Shaping a nanobody against an IS200/IS605 transposase

A tyrosine sits between two glutamates on a beta strand of an IS200/IS605 family transposase, a bulky ring flanked by negative charges. Around it are more strands, a helix and some loops. Here we follow a nanobody against this protein as a script mutates it, always working from the best design so far, which we call the baseline. Every structure and binding outcome below comes from computation, and none has been measured.

The target, which may be one domain of the full protein: MKEKKRKISHCVYNINYHIVFCPKYRHSIFENELESELSRIFKDIAYNYGFEVLEYEIMPDHIHLFVSAPPTIAPTEIVKILKSISANRIFKTFPNLKKSKFWGSGLWSKGYYVGTAGAVSSEIIVKYIQNQKS

The starting nanobody: QVQLQESGGGLVQPGGSLRLSCTASESLSNFRSMGWYRQISGKERELVARISIFFGPTDYSDSVKGRFTITRDNTKNTVYLQMNSLKRGDTAVYYCNARLRGDDDIRNIWGQGTQVTVSS

Predicted starting complex, target first:
Amino acid sequence: MKEKKRKISHCVYNINYHIVFCPKYRHSIFENELESELSRIFKDIAYNYGFEVLEYEIMPDHIHLFVSAPPTIAPTEIVKILKSISANRIFKTFPNLKKSKFWGSGLWSKGYYVGTAGAVSSEIIVKYIQNQKS
Amino acid sequence: QVQLQESGGGLVQPGGSLRLSCTASESLSNFRSMGWYRQISGKERELVARISIFFGPTDYSDSVKGRFTITRDNTKNTVYLQMNSLKRGDTAVYYCNARLRGDDDIRNIWGQGTQVTVSS
Repeated sequence: MKEKKRKISHCVYNINYHIVFCPKYRHSIFENELESELSRIFKDIAYNYGFEVLEYEIMPDHIHLFVSAPPTIAPTEIVKILKSISANRIFKTFPNLKKSKFWGSGLWSKGYYVGTAGAVSSEIIVKYIQNQKS
Repeated sequence: QVQLQESGGGLVQPGGSLRLSCTASESLSNFRSMGWYRQISGKERELVARISIFFGPTDYSDSVKGRFTITRDNTKNTVYLQMNSLKRGDTAVYYCNARLRGDDDIRNIWGQGTQVTVSS
């Protein structure tokens, strides 16, 4: 896949991140309606905050996102926005999920993976995912 | 229309092995991911294994980790599920699944299913 260059004031850029994060307790919950709603939510967030989801994969117990973003948004802020807004919207749409599986806690575990470039370091990502067992 | 053709199911003893194949009617590069789900009688369909075409990594349900391996052959538009150390609890209809690229909504394409029976 050829990378697409983008522009903002006085800057031509091609900045892409691979982001991975897991739900608290590493529940296997992202199926059917929940999976569909979550993918829609991530795309809406990206549109509203000026970045773009180029590719995604929603696994039952973790998320992969490949995003393009301007240099003016730090990757830590991108992840913070994705996690906080998606958790809020998912728990509003599926309130029984928060009570029954999260005991009123947040949706996402604290940690995440973020890397640059198109290549994926599967060893690091696997270790991160494995460490999310609680 | 995209079509998925499974093969390789059958009857096997506990501890035995089977290899399932799923051939797509078009290039694997047109899909976001491909994988295998199974439906144990009386239960909902569950993920067994998935391979992300773009991201590359494979993912397995906890119940099959270390025993099953998903692989692909892009030249044959085929994904495989090697199932080793089979248990009675693995008895199910196994469905190939592919997820399309390019649309806002998740689109799943399903095969017809192939029966795997593990009996003592």

Residues are numbered sequentially along each chain, without an antibody numbering scheme. Mutations are always in the binder, which begins with no reliable predicted placement on the target.

The first step is F54W in CDR2, and its predicted effect is negative. The binder has no dependable pose with either phenylalanine or the larger tryptophan, so there are no contacts to explain the decline. We keep the starting design.

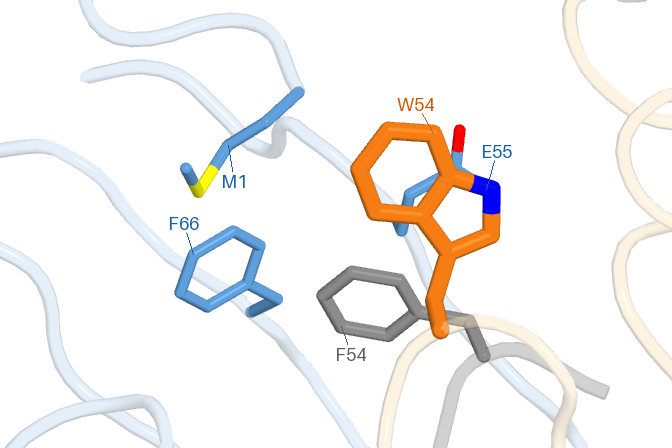
Close-up of F54W with target residues M1, E55 and F66, showing the old side chain in gray, the new one in orange and the target's residues in blue. Only one of the repeated predictions is pictured each time, with dashes for its possible hydrogen bonds; the text follows the consensus of the predictions, so the two can differ.

Next, R50Y in CDR2 is predicted to be damaging. It trades a flexible positive side chain for a neutral ring, but the binder still finds no convincing position and the cause is unclear. The baseline stays.

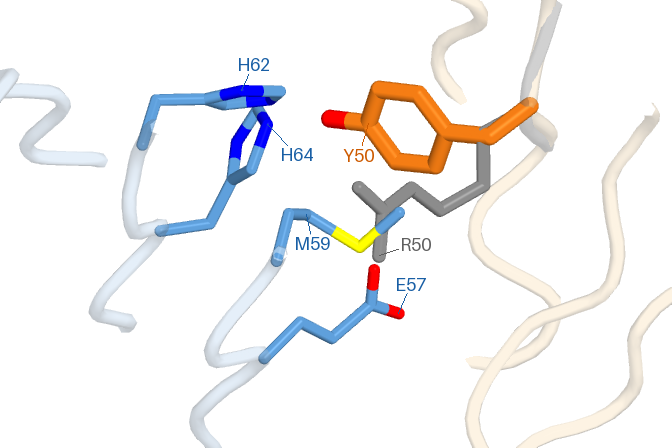
Close-up of R50Y with target residues E57, M59, H62 and H64, the old binder laid onto the new pose.

With S33R in CDR1 and D104W in CDR3 together, the modelled interface improves. A defined pose now appears. The binder's R33 forms salt bridges with the target's E35 and E57 and a hydrogen bond to the backbone of I58. Its W104 lies against the target's S39, F42, K43, V53 and Y56, where helix meets strands, and hydrogen-bonds to S39 through its own backbone.

Both changes make chemical sense: arginine complements the glutamates, and tryptophan can cover greasy surface that aspartate suits poorly. We cannot divide the credit, and both enter the baseline.

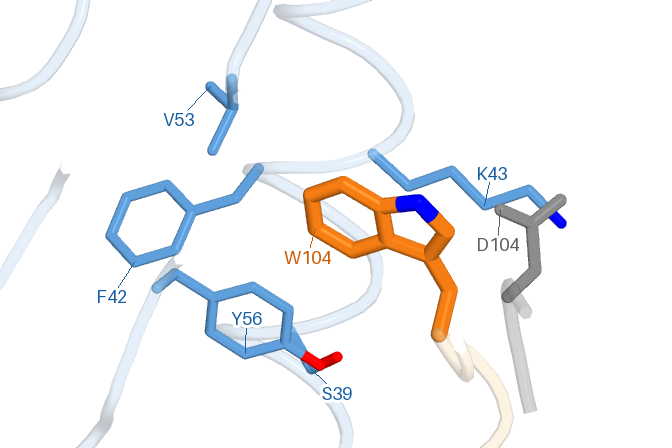
Close-up of D104W with target residues S39, F42, K43, V53 and Y56, the old binder laid onto the new pose.

F55P in CDR2 makes the modelled interaction much weaker. The phenylalanine had rested across the target's strands, touching E55, Y56, E57, H64, L65 and F66, and with proline the pose becomes unreliable. The ring is probably an anchor, although proline may also distort the loop. F55 stays.

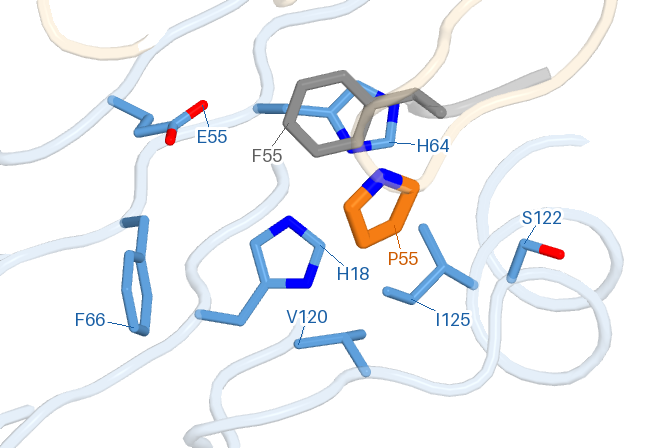
Close-up of F55P with target residues H18, E55, H64, F66, V120, S122 and I125.

Predicted affinity is higher with D59F, also in CDR2. The aspartate had touched the target's P60 while sitting close to E31, another negative charge. Phenylalanine removes that likely repulsion and settles against the target's S28, P60 and D61; aromatic rings often pair well with proline. Nearby, the binder's L47 reaches P60 and its R50 engages the target's M59 and the I58 backbone, while its S52 lets go of E57. We carry F59 forward.

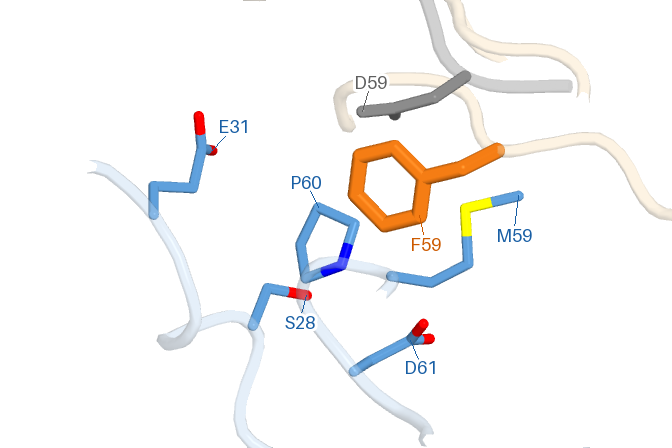
Close-up of D59F with target residues S28, E31, M59, P60 and D61.

P57S, in the same loop, is predicted to be advantageous. Proline simply leaned on the target's H64, whereas serine keeps that contact and adds a hydrogen bond, a plausible source of the gain. The binder's S52 touches the target's E57 again, though its R32 and R33 lose hydrogen bonds to the target's backbone. S57 joins the baseline.

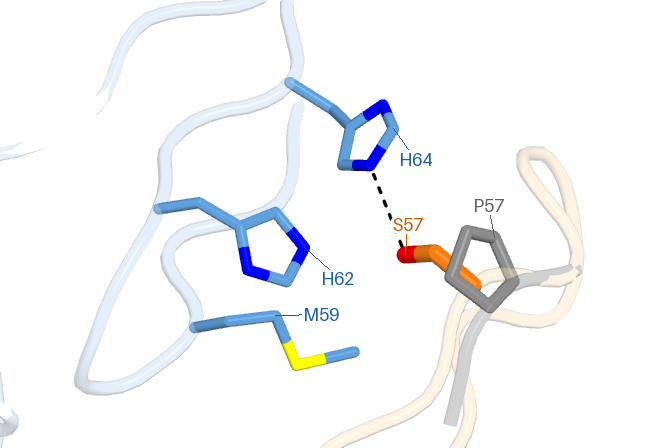
Close-up of P57S with target residues M59, H62 and H64.

N30S in CDR1 leaves predicted affinity about the same. Neither asparagine nor serine makes lasting contact with the target, which fits a position outside the interface. The baseline keeps N30.

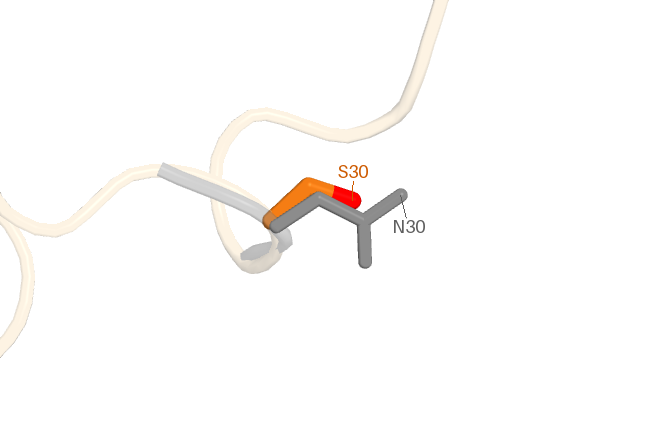
Close-up of N30S, with no target residue near enough to be drawn.

When R32I in CDR1 is paired with F59D, the modelled interface deteriorates sharply. The binder's R32 had lain against the target's Y56 and formed a salt bridge with E57, while its F59 covered S28, M59, P60 and D61. Without them, no trustworthy pose remains. Losing a charge pair and returning an acid to an acidic loop could both hurt, and this step cannot separate them. Neither mutation is kept.

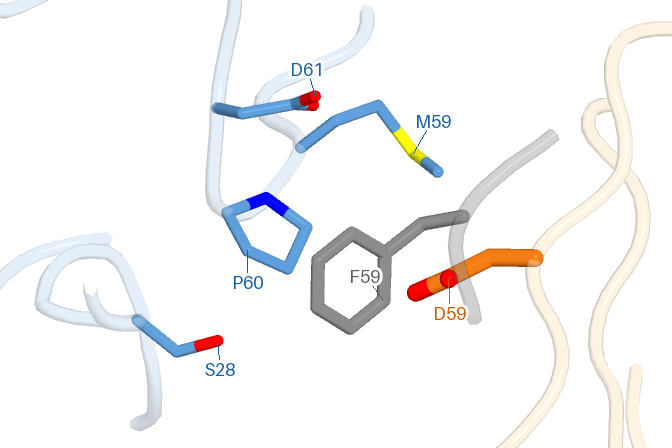
Close-up of F59D with target residues S28, M59, P60 and D61.

The next step combines R50V with R99K and I106V in CDR3, and the modelled interaction gets stronger. V50 gives up arginine's hydrogen bond to the target's I58 backbone but still touches M59. K99 preserves the salt bridge to the target's E35 and now lies against it too. V106 contacts E35 as well as S36, which isoleucine already reached.

The binder's CDR1 arginines also rearrange. R32 gains a salt bridge to the target's E35, while R33 loses its salt bridges and recovers the hydrogen bond to I58. Smaller side chains may let this region fit more closely, but no single mutation can claim the gain. All three pass into the baseline.

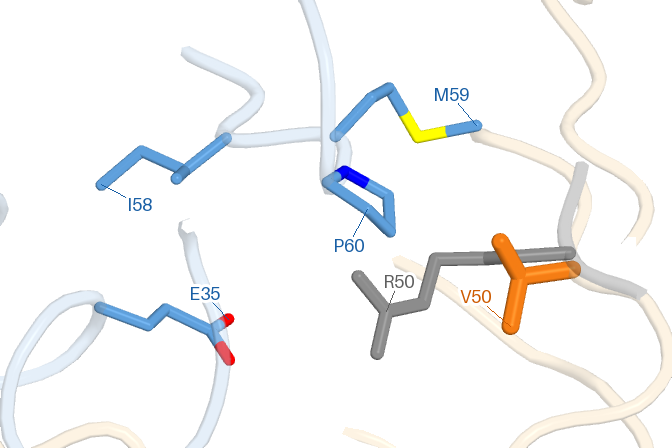
Close-up of R50V with target residues E35, I58, M59 and P60.

K99L is predicted to be tolerated, with no clear gain or loss. Leucine only grazes the target's E35, so lysine's salt bridge disappears, and the backbone hydrogen bond from the binder's D103 to the target's Y56 goes too. However, the binder's R33 resumes pairing with E35 and E57, which suggests that a neighboring positive charge can compensate. We retain K99.

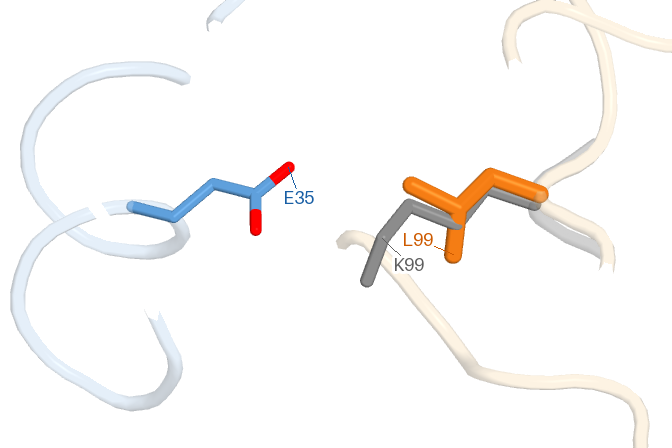
Close-up of K99L with target residue E35.

For R33K together with R101S in CDR3, predicted affinity is lower. K33 keeps the hydrogen bond to the target's I58 backbone and makes salt bridges to E35 and E57, but no longer touches M59. S101 has no stable contact, where arginine had paired with the target's E55. The binder's K99 also loses its bridge to E35, and its S52 loses a hydrogen bond to E57. Leaving E55 without its charged partner may matter, though either mutation could be responsible. Both arginines stay.

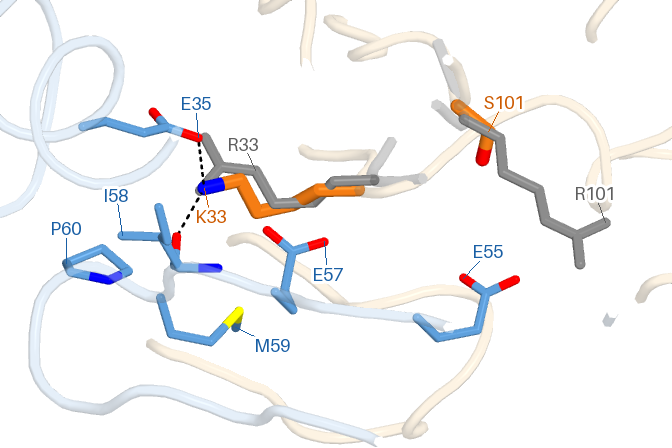
Close-up of R33K and R101S with target residues E35, E55, E57, I58, M59 and P60.

R32I, V50R and W104P together have a strongly negative predicted effect. I32 still touches the target's Y56 but cannot pair with E35 or E57, whose salt bridges pass to the binder's R33. R50 contacts the target's M59, as valine did. P104 merely brushes the target's S36, S39 and R40, abandoning tryptophan's hydrogen bond and its contacts with F42, K43, V53 and Y56. That uncovered patch is a likely contributor, but its cost is not isolated. The baseline is unchanged.

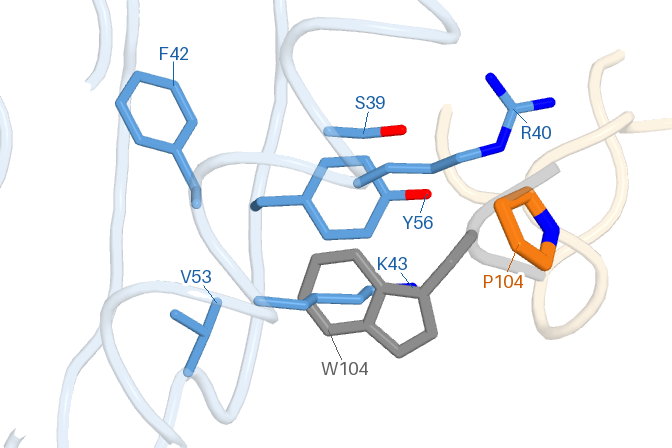
Close-up of W104P with target residues S39, R40, F42, K43, V53 and Y56.

F59D on its own is predicted to be severely damaging. Aspartate hydrogen-bonds to the target's S28 and still touches P60 and D61, but it replaces a broad ring with a negative charge right beside D61. New links from the binder's R33 and Y37 to the target's E31 do not make up for it. As with the earlier swap in the opposite direction, this acidic loop appears to prefer phenylalanine, and we keep it.

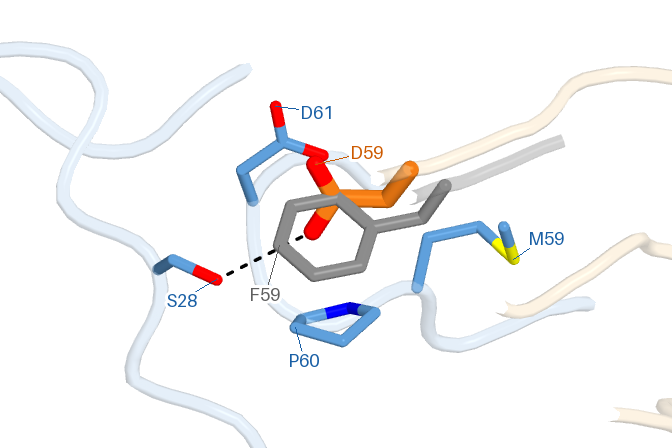
Close-up of F59D with target residues S28, M59, P60 and D61.

With F55H and F59Y, the modelled interface deteriorates greatly. Y59 preserves phenylalanine's contacts with the target's S28, P60 and D61 and adds a hydrogen bond to S28. The smaller, more polar H55 touches only the target's H64, whereas F55 also reached H18, E55, Y56, E57, L65 and F66. The contacts point toward position 55, in line with the proline result, but tyrosine is untested alone. Both phenylalanines remain.

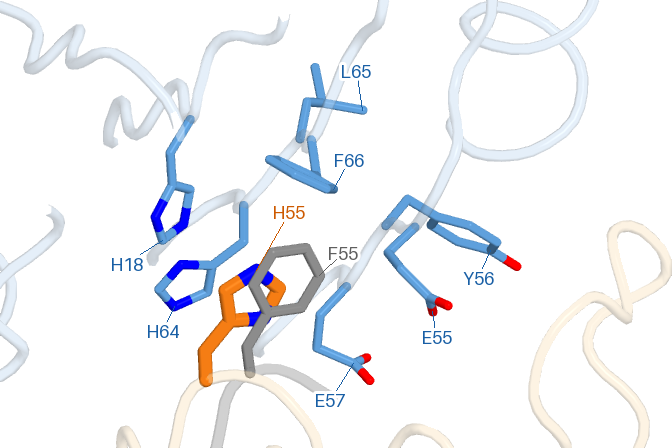
Close-up of F55H with target residues H18, E55, Y56, E57, H64, L65 and F66.

F54R makes little difference to the modelled interaction. Phenylalanine touched the target's E55 and F66, while arginine touches only E55 and forms no salt bridge. The binder's R33 and Y37 gain bonds to the target's E31, and its F55 and S57 each lose a little packing. Position 54 seems less demanding than its neighbor, and the baseline keeps F54.

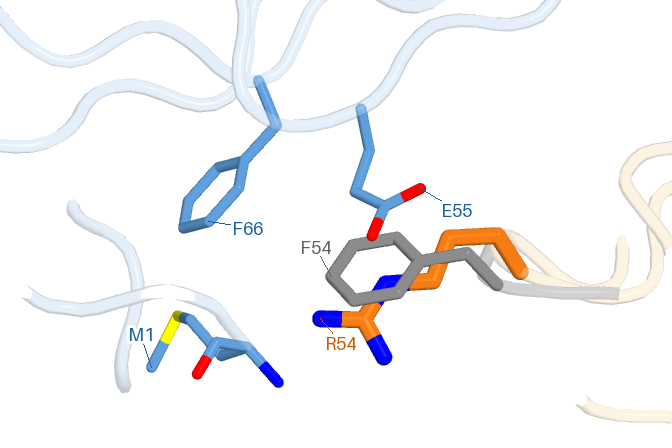
Close-up of F54R with target residues M1, E55 and F66.

The best design overall therefore carries S33R, R50V, P57S, D59F, R99K, D104W and I106V. It has a confidently modelled interface and is predicted to bind far better than the starting nanobody.

Its sequence is: QVQLQESGGGLVQPGGSLRLSCTASESLSNFRRMGWYRQISGKERELVAVISIFFGSTFYSDSVKGRFTITRDNTKNTVYLQMNSLKRGDTAVYYCNAKLRGDWDVRNIWGQGTQVTVSS

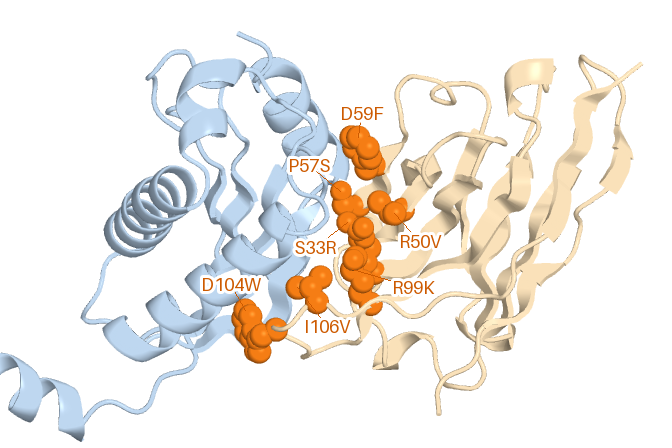
The whole final complex, with the target in pale blue, the binder in pale orange and the side chains that differ from the start as orange spheres.

For this target, the predictions favor well-placed aromatic rings supported by positive charge. The clearest cases are phenylalanine at binder position 55, spread over the target's strands around H64 and F66, and at position 59, against the loop at P60. Tryptophan at binder position 104 covers the target's F42, V53 and Y56, although it was only ever changed alongside other mutations.

The target's E35, E55 and E57 are met by the binder's R32, K99 and R101, with R33 holding the I58 backbone and able to step in as a charge partner. Serine is favored over proline at binder position 57, where it hydrogen-bonds to the target's H62 and H64 in the final model. Valines at binder positions 50 and 106 fit against M59 and the helix, respectively, while positions 30, 54 and 99 each accept a substitution at little predicted cost.

The predictions argue against aspartate at binder position 59 and proline at 55. With less certainty, they also discourage histidine at 55, proline at 104 and removing the arginine at 32 or 101.